# A Two-Helix Binder on a Helical Face of Glycerol Dehydrogenase

## The covered surface

Q: What part of the target does the binder cover?

A: The target is glycerol dehydrogenase from Clostridium sp., and the binder is a 65-residue minibinder that lies along a mostly helical face of it. That face mixes greasy side chains with charged ones, and loops sit at its margins. Structures and rankings here are all computed, not measured, so whether any of these designs really binds is unknown.

Target sequence: MAGTSRPCSGSEHMISHSIDYILGGRAPHGIQVALGTIISLMLYKEDYSVIIDIYKRLEISLPKLTREEFLRVMDYAPETRKGRYTIFDTIDDKKVYEDIYEELSHMGIF

Starting binder sequence: MESFKEFAEKALEKAEKAWEKMVEEYRKSGSESAKDKAIQELAEAISSVVGEYLFKKLKEIKEKQ

Predicted complex (target, then binder):
Amino acid sequence: MAGTSRPCSGSEHMISHSIDYILGGRAPHGIQVALGTIISLMLYKEDYSVIIDIYKRLEISLPKLTREEFLRVMDYAPETRKGRYTIFDTIDDKKVYEDIYEELSHMGIF
Amino acid sequence: MESFKEFAEKALEKAEKAWEKMVEEYRKSGSESAKDKAIQELAEAISSVVGEYLFKKLKEIKEKQ
Repeated sequence: MAGTSRPCSGSEHMISHSIDYILGGRAPHGIQVALGTIISLMLYKEDYSVIIDIYKRLEISLPKLTREEFLRVMDYAPETRKGRYTIFDTIDDKKVYEDIYEELSHMGIF
Repeated sequence: MESFKEFAEKALEKAEKAWEKMVEEYRKSGSESAKDKAIQELAEAISSVVGEYLFKKLKEIKEKQ
């Protein structure tokens, strides 16, 4: 489990904390952060396919969220690290969250 | 800074080490809970490597603004 001495906890941890707050937790911390990591790669517009393949090979099972749950989690996530510059500060149009949900749903993750 | 491919390969290396640890702990204990713990550790290790990469990307993004 990551401690406070790690280099900056980023959006992947913010998403996990938001899942805890908004939904009461849906998986062990490391698994929620694994989901947050995929979502973060998508927010940064980085290639996430290698990480998805690794999760599948290692049989890591990510928690499934409904569209409403996901959108609530993403809306709250920036509040978990107020005062820090994060990838959320670059997002002008929350339609990006809908696009991410659709892609995750298409891949069978949601 | 390293390319994303290099970071992804580091994530795989960490995953392989955690996998080896899971196998060893299972062999010692025969415990199903040891498997669950190792899977969580795998997920954390991968997330740590990707998180370092994304932190560096965030700094680049901020510098361009």

Q: How does the starting design sit there?

A: Two binder helices do the work. On helix 1, F4 rests against target L41, D47 and I51, while W19 meets target L58. On helix 2, V50 fits among target T37, L41 and I51, and L58 lies against target Y44, Y85, T86 and I87. The starting design is the first reference. Each step applies its mutations to the reference, and a design that ranks higher replaces it.

## T37, L41 and the E46 edge

Q: Step 1 makes S47Q and V50R, both on helix 2. What happens?

A: The design ranks far lower, and the reference stays. In the reference, S47 hydrogen-bonds to target T37 and V50 sits against target T37, L41 and I51. The variant has no reliable modelled pose, so its new contacts can't be read. A likely problem is R50, which brings charge and bulk to a greasy spot, but the mutations aren't separated.

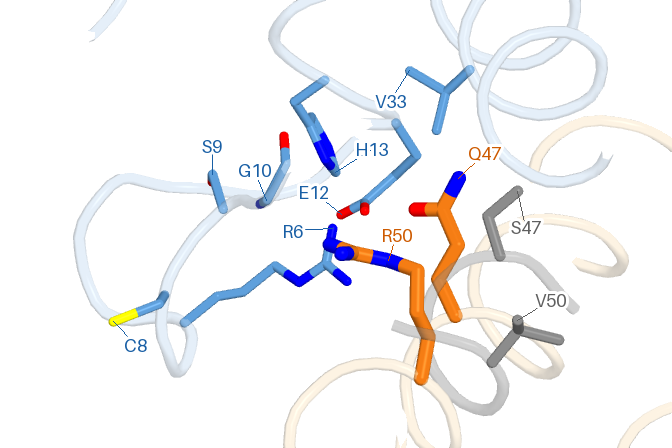
S47Q and V50R, with the old side chains gray, the new ones orange and target residues R6, C8, S9, G10, E12, H13 and V33 blue; the variant is laid onto the earlier design's pose. The close-ups each come from a single predicted structure, whose polar contacts are dashed; the discussion ignores those that don't recur across predictions.

Q: Step 2 makes Y53W and L54M, neighbors on helix 2. Does the ranking move?

A: Predicted binding is improved, and this design becomes the reference. W53 gives up Y53's hydrogen bond to target E46 but still lies against it. M54 keeps L54's contacts with target S40, L41 and Y44, adds E12, and its backbone hydrogen-bonds to Y44. K57 loses its salt bridge with target E46. The wider contact of M54 may outweigh that loss, though the pair is only seen together.

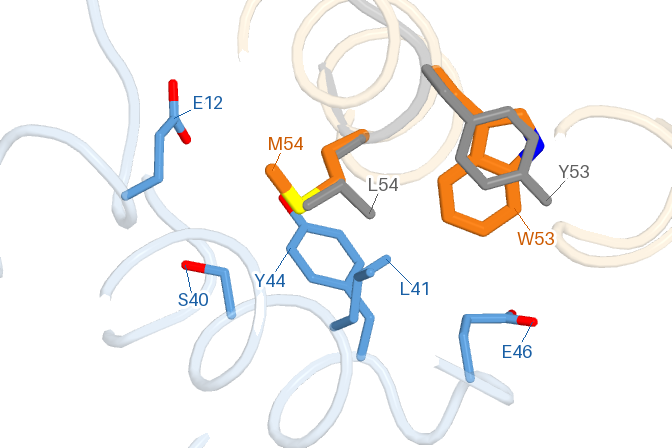
Y53W and L54M beside target residues E12, S40, L41, Y44 and E46.

Q: Step 3 makes F4L and K5F, near the start of helix 1. How does the design fare?

A: It ranks lower, so the reference stays. F4 touches target L41, E46 and I51, whereas L4 keeps only L41. F5 finds no lasting place on the target, and K5 had only a slight contact with D47. K57 regains its salt bridge with target E46, yet the ranking still drops. The smaller, non-aromatic L4 probably fills this site less well.

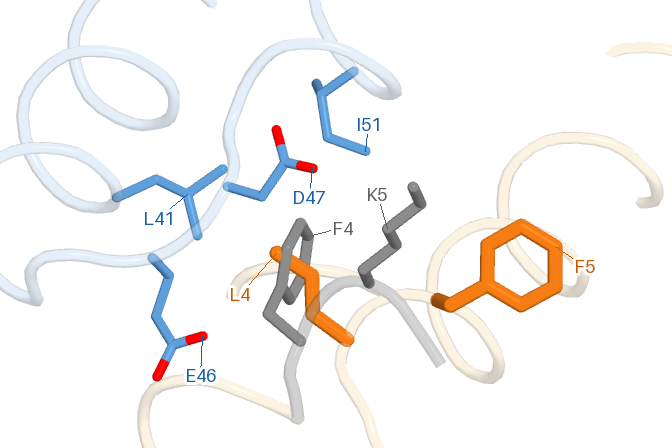
F4L and K5F beside target residues L41, E46, D47 and I51.

## T37, Y85 and L58

Q: Step 4 makes S47G and K62R, both on helix 2. What is the result?

A: Predicted binding is essentially unchanged, and the reference stays. G47 loses the hydrogen bond to target T37 and keeps only light contact with target E12, V33 and T37. R62 stays against target Y85, as K62 does. Elsewhere, E44 gains a hydrogen bond to target H29, which may help offset the loss at position 47.

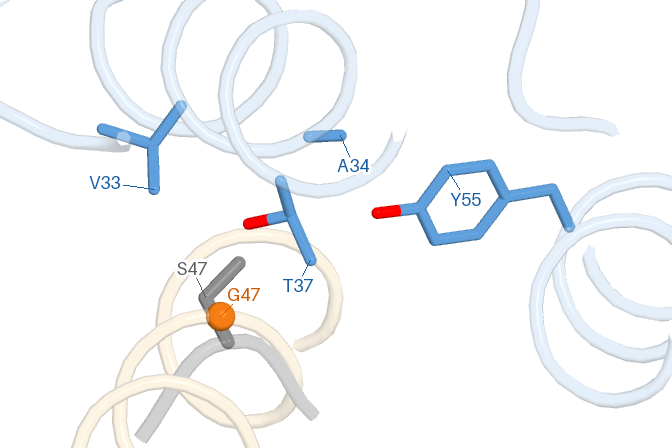
S47G beside target residues V33, A34, T37 and Y55.

Q: Step 5 makes W19Y on helix 1 and S47G on helix 2. Does this pair change the ranking?

A: Hardly at all; the reference stays. Y19 still rests on target L58, as W19 does, so one aromatic ring seems able to stand in for the other. G47 again swaps the hydrogen bond to T37 for light contact. E44 gains target H29 but leaves G30, and I46 loses its contacts with target I51 and Y55.

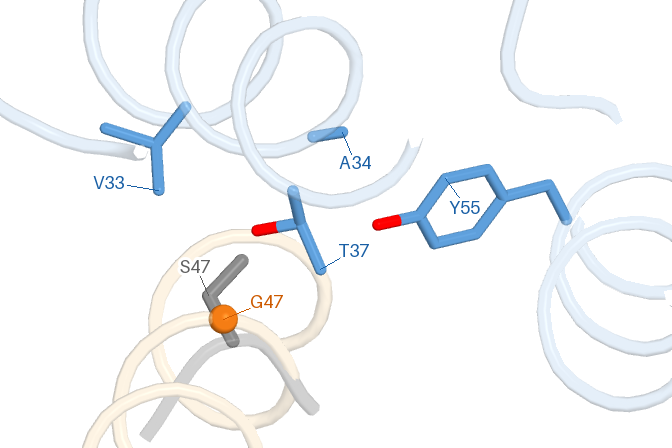
S47G beside target residues V33, A34, T37 and Y55.

Q: Step 6 makes W19Y on helix 1 and F55D on helix 2. Where does it land?

A: Level with the reference, which stays. Y19 keeps target L58. At position 55, F55's contact with target P7 gives way to a salt bridge between D55 and target R6. Opposite charges attract, so the new contact plausibly makes up for the lost greasy one.

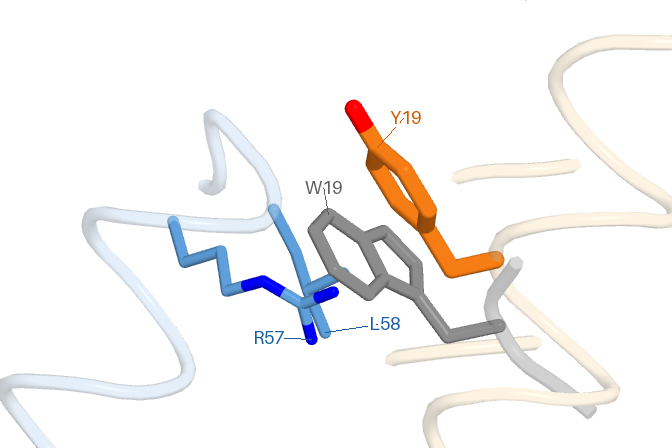
W19Y beside target residues R57 and L58.

## R57, Y44 and the P7 loop

Q: Step 7 makes E16K on helix 1 and L58G on helix 2. What follows?

A: Predicted affinity falls sharply, and the reference stays. E16 holds a salt bridge with target R57, but K16 has no lasting contact, as expected when two positive charges face each other. L58 lies against target Y44, Y85, T86 and I87, whereas G58, with no side chain, only grazes Y44 and Y85. Either loss could matter, and the step doesn't separate them.

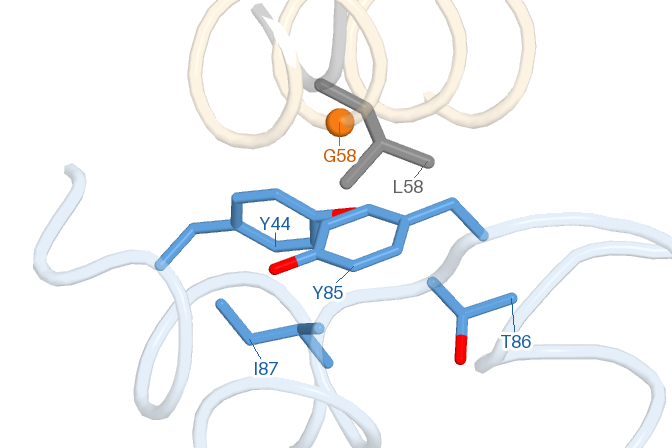
L58G beside target residues Y44, Y85, T86 and I87.

Q: Step 8 makes L42V and F55M, both on helix 2. Is there a difference?

A: None worth the name, and the reference stays. V42 settles against target L58, which L42 touches only lightly. M55 trades F55's contact with target P7 for one with C8. Both mutations keep a greasy side chain, which fits the flat result.

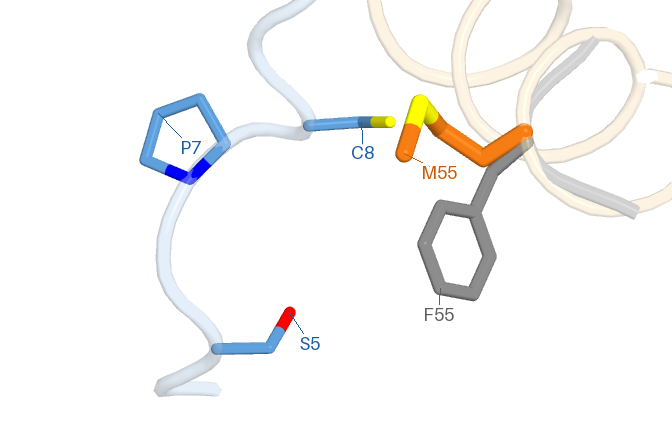
F55M beside target residues S5, P7 and C8.

## L41, D47 and G30

Q: Step 9 makes F4W and E16D, both on helix 1. How does it rank?

A: Lower than the reference, which stays. W4 keeps target L41 and I51, and exchanges E46 for D47, with a hydrogen bond to the D47 backbone. D16 loses the salt bridge that E16 makes with target R57, perhaps because its side chain is shorter. That loss is a candidate cause, not a proven one.

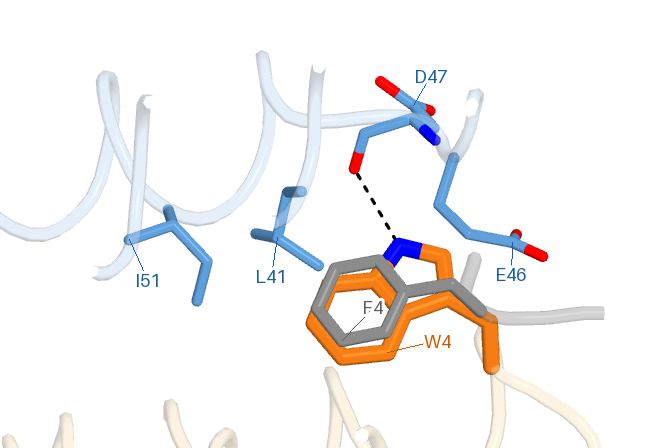
F4W beside target residues L41, E46, D47 and I51.

Q: Step 10 makes F4W again, now with E44I on helix 2. What changes?

A: Predicted binding is unchanged, so the reference stays. W4 covers target L41, E46, D47, V50 and I51 and hydrogen-bonds to the D47 backbone. I44 remains on target G30, as E44 does. The extra contacts of W4 bring no gain in ranking, and the contacts don't explain why.

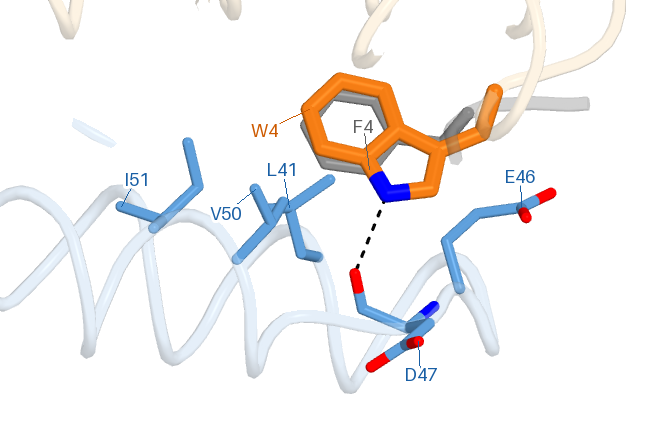
F4W beside target residues L41, E46, D47, V50 and I51.

## Y44 and I87, with T37 alongside

Q: Step 11 makes V50F and L58H, both on helix 2. What is the outcome?

A: The design ranks far lower, and the reference stays. V50 and L58 both sit against greasy target residues, V50 at L41 and I51 and L58 at I87. The model gives no dependable pose for F50 or H58, so their contacts can't be compared. H58 is more polar than leucine and F50 bulkier than valine; either may fit poorly.

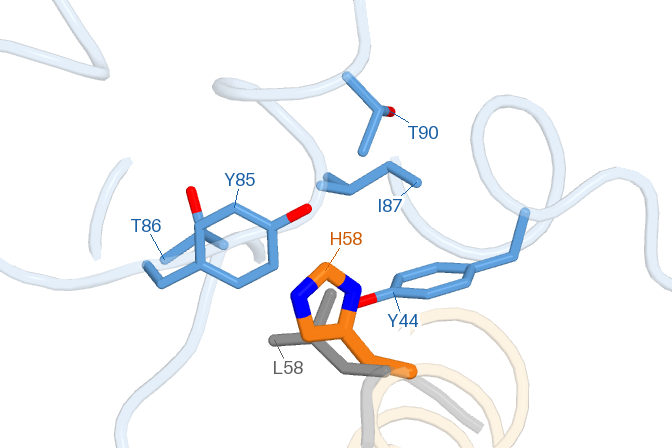
L58H beside target residues Y44, Y85, T86, I87 and T90.

Q: Step 12 makes W19D on helix 1 and S48D on helix 2. How does it do?

A: Predicted binding is reduced, and the reference stays. D48 gains a salt bridge with target R6, where S48 has no lasting contact. D19, however, loses W19's place on target L58. A small charged side chain is a poor substitute for a large aromatic one against leucine, which may be why the new salt bridge isn't enough.

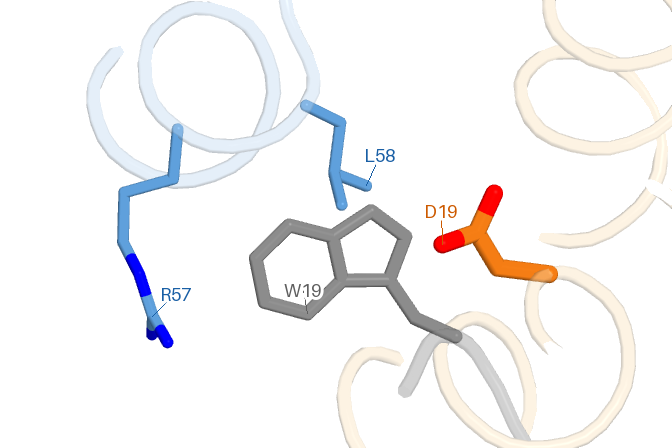
W19D beside target residues R57 and L58.

Q: Step 13 makes A43P and I61F, both on helix 2. What does the pair do?

A: It ranks far lower, leaving the reference in place. P43 keeps only slight contact with target G30 and A34. F61 leaves target Y44 for I87 and T90, while E44 loses G30 and I46 loses I51 and Y55. Proline tends to disturb a helix, which could account for the losses nearby, but I61F isn't ruled out.

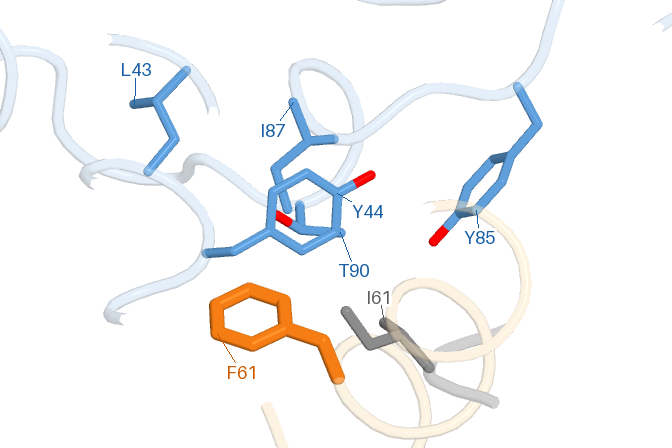
I61F beside target residues L43, Y44, Y85, I87 and T90.

Q: Step 14 makes V50A and L58F, both on helix 2. Where does it rank?

A: Lower, and the reference stays. F58 holds the same target residues as L58: Y44, Y85, T86 and I87. A50 only skims target T37 and L41 and no longer reaches I51. The smaller side chain at position 50 is therefore the likelier weakness, though Q65 also loses its hydrogen bond to target Y85.

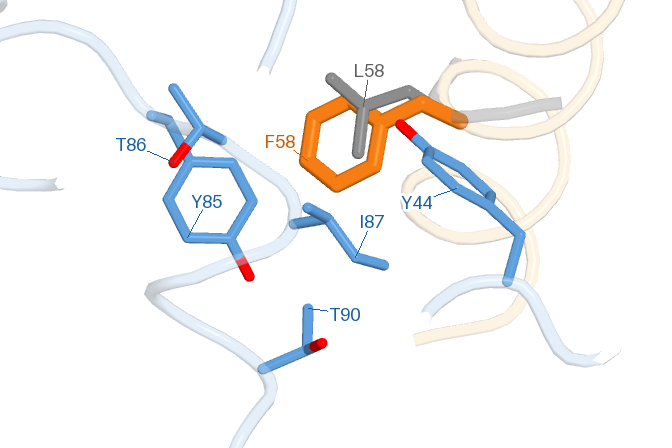
L58F beside target residues Y44, Y85, T86, I87 and T90.

Q: Step 15 makes S48Y and V50T, both on helix 2. Does the ranking shift?

A: It stays about level, and so does the reference. Y48 reaches target R6 with a hydrogen bond and side-chain contact. T50 keeps target T37 and L41 but drops I51. Threonine is close to valine in size, which may be why the change is tolerated.

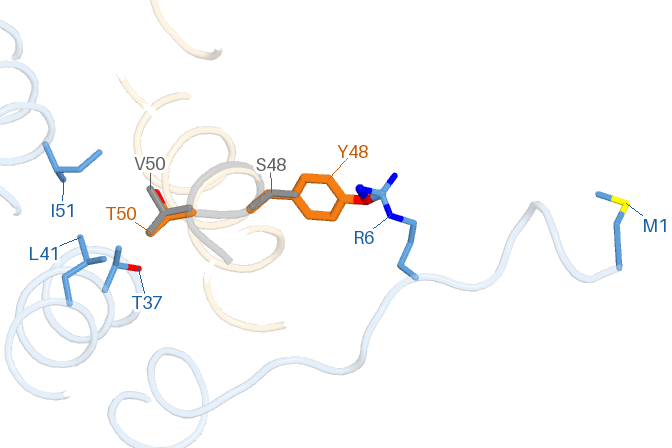
S48Y and V50T beside target residues M1, R6, T37, L41 and I51.

## G30, E59 and R57

Q: Step 16 makes L12K on helix 1 and Q40D on helix 2. What is the verdict?

A: The design ranks higher and becomes the reference. K12 keeps target I54 and adds V50, despite lying near the like-charged R57. Q40 hydrogen-bonds to the backbone of target G30; D40 does so with both G30 and I31. E44 also gains a hydrogen bond to target H29. The added polar contacts may help, but neither mutation is tested alone.

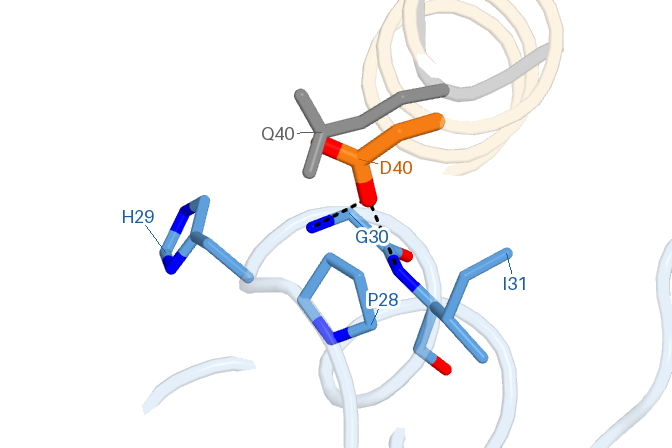
Q40D beside target residues P28, H29, G30 and I31.

Q: Step 17 makes W19Y and S47G together again, now on a reference with K12 and D40. How does the pair fare here?

A: Predicted affinity rises, and this design becomes the reference. Y19 keeps target L58 and now hydrogen-bonds to E59, a contact absent when the pair appeared in step 5. G47 again gives up the hydrogen bond to target T37. The polar group of tyrosine, which makes the new bond possible, may explain the gain.

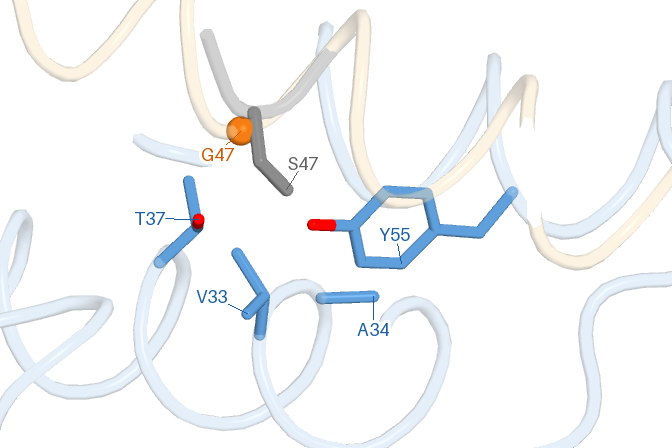
S47G beside target residues V33, A34, T37 and Y55.

Q: Step 18 makes E20D on helix 1 and K62R on helix 2. What happens?

A: Predicted binding is improved, and this design becomes the reference. D20 forms a salt bridge with target R57, which E20 only grazes. R62 stays on target Y85, just as K62 does. The new pairing of opposite charges is the clearest change, though K62R could contribute.

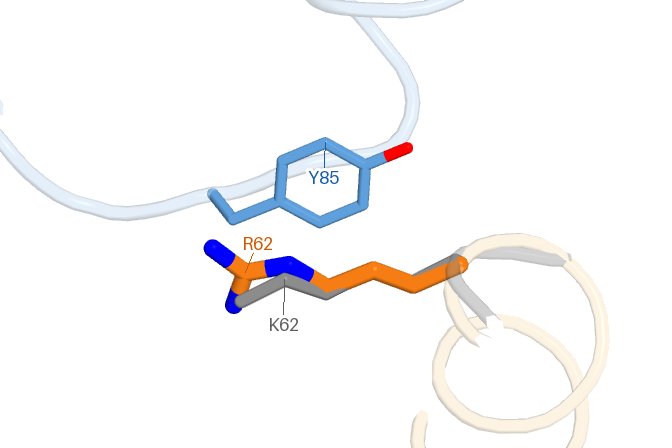
K62R beside target residue Y85.

## The complete interface

Q: Which design is best overall?

A: The design from step 18, which ranks far higher than the start. It carries L12K, W19Y, E20D, Q40D, S47G, Y53W, L54M and K62R.

Final binder sequence: MESFKEFAEKAKEKAEKAYDKMVEEYRKSGSESAKDKAIDELAEAIGSVVGEWMFKKLKEIREKQ

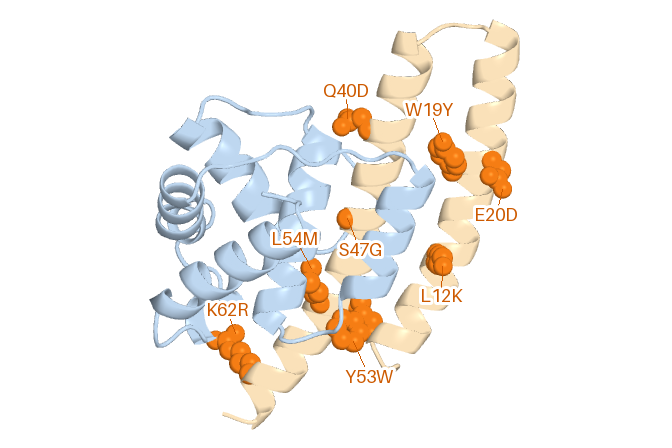
The whole final complex, with the target pale blue, the binder pale orange and the side chains that differ from the start shown as orange spheres.

Q: What does this target want from a binder?

A: The predictions favor a greasy core on helix 2. Position 50 suits a mid-sized side chain, valine or threonine, against target T37 and L41; arginine, phenylalanine and alanine all occur in lower-ranked designs. Leucine at 58 serves target Y44 and I87 well. Glycine and histidine there accompany large drops, while phenylalanine keeps the contacts and may not be at fault. Methionine at 54 and tryptophan at 53 arrive together in an improved design.

On helix 1, position 4 favors an aromatic side chain near target L41, and position 19 favors tryptophan or tyrosine on target L58, not aspartate. Target R57 calls for acids: glutamate at 16, where lysine and aspartate both lose the salt bridge, and aspartate at 20.

Near target G30, aspartate at 40 looks useful, and proline at 43 is best avoided. Position 47 accepts glycine, position 55 is forgiving, and position 62 takes lysine or arginine. Because mutations come in pairs, most of these preferences remain inferences.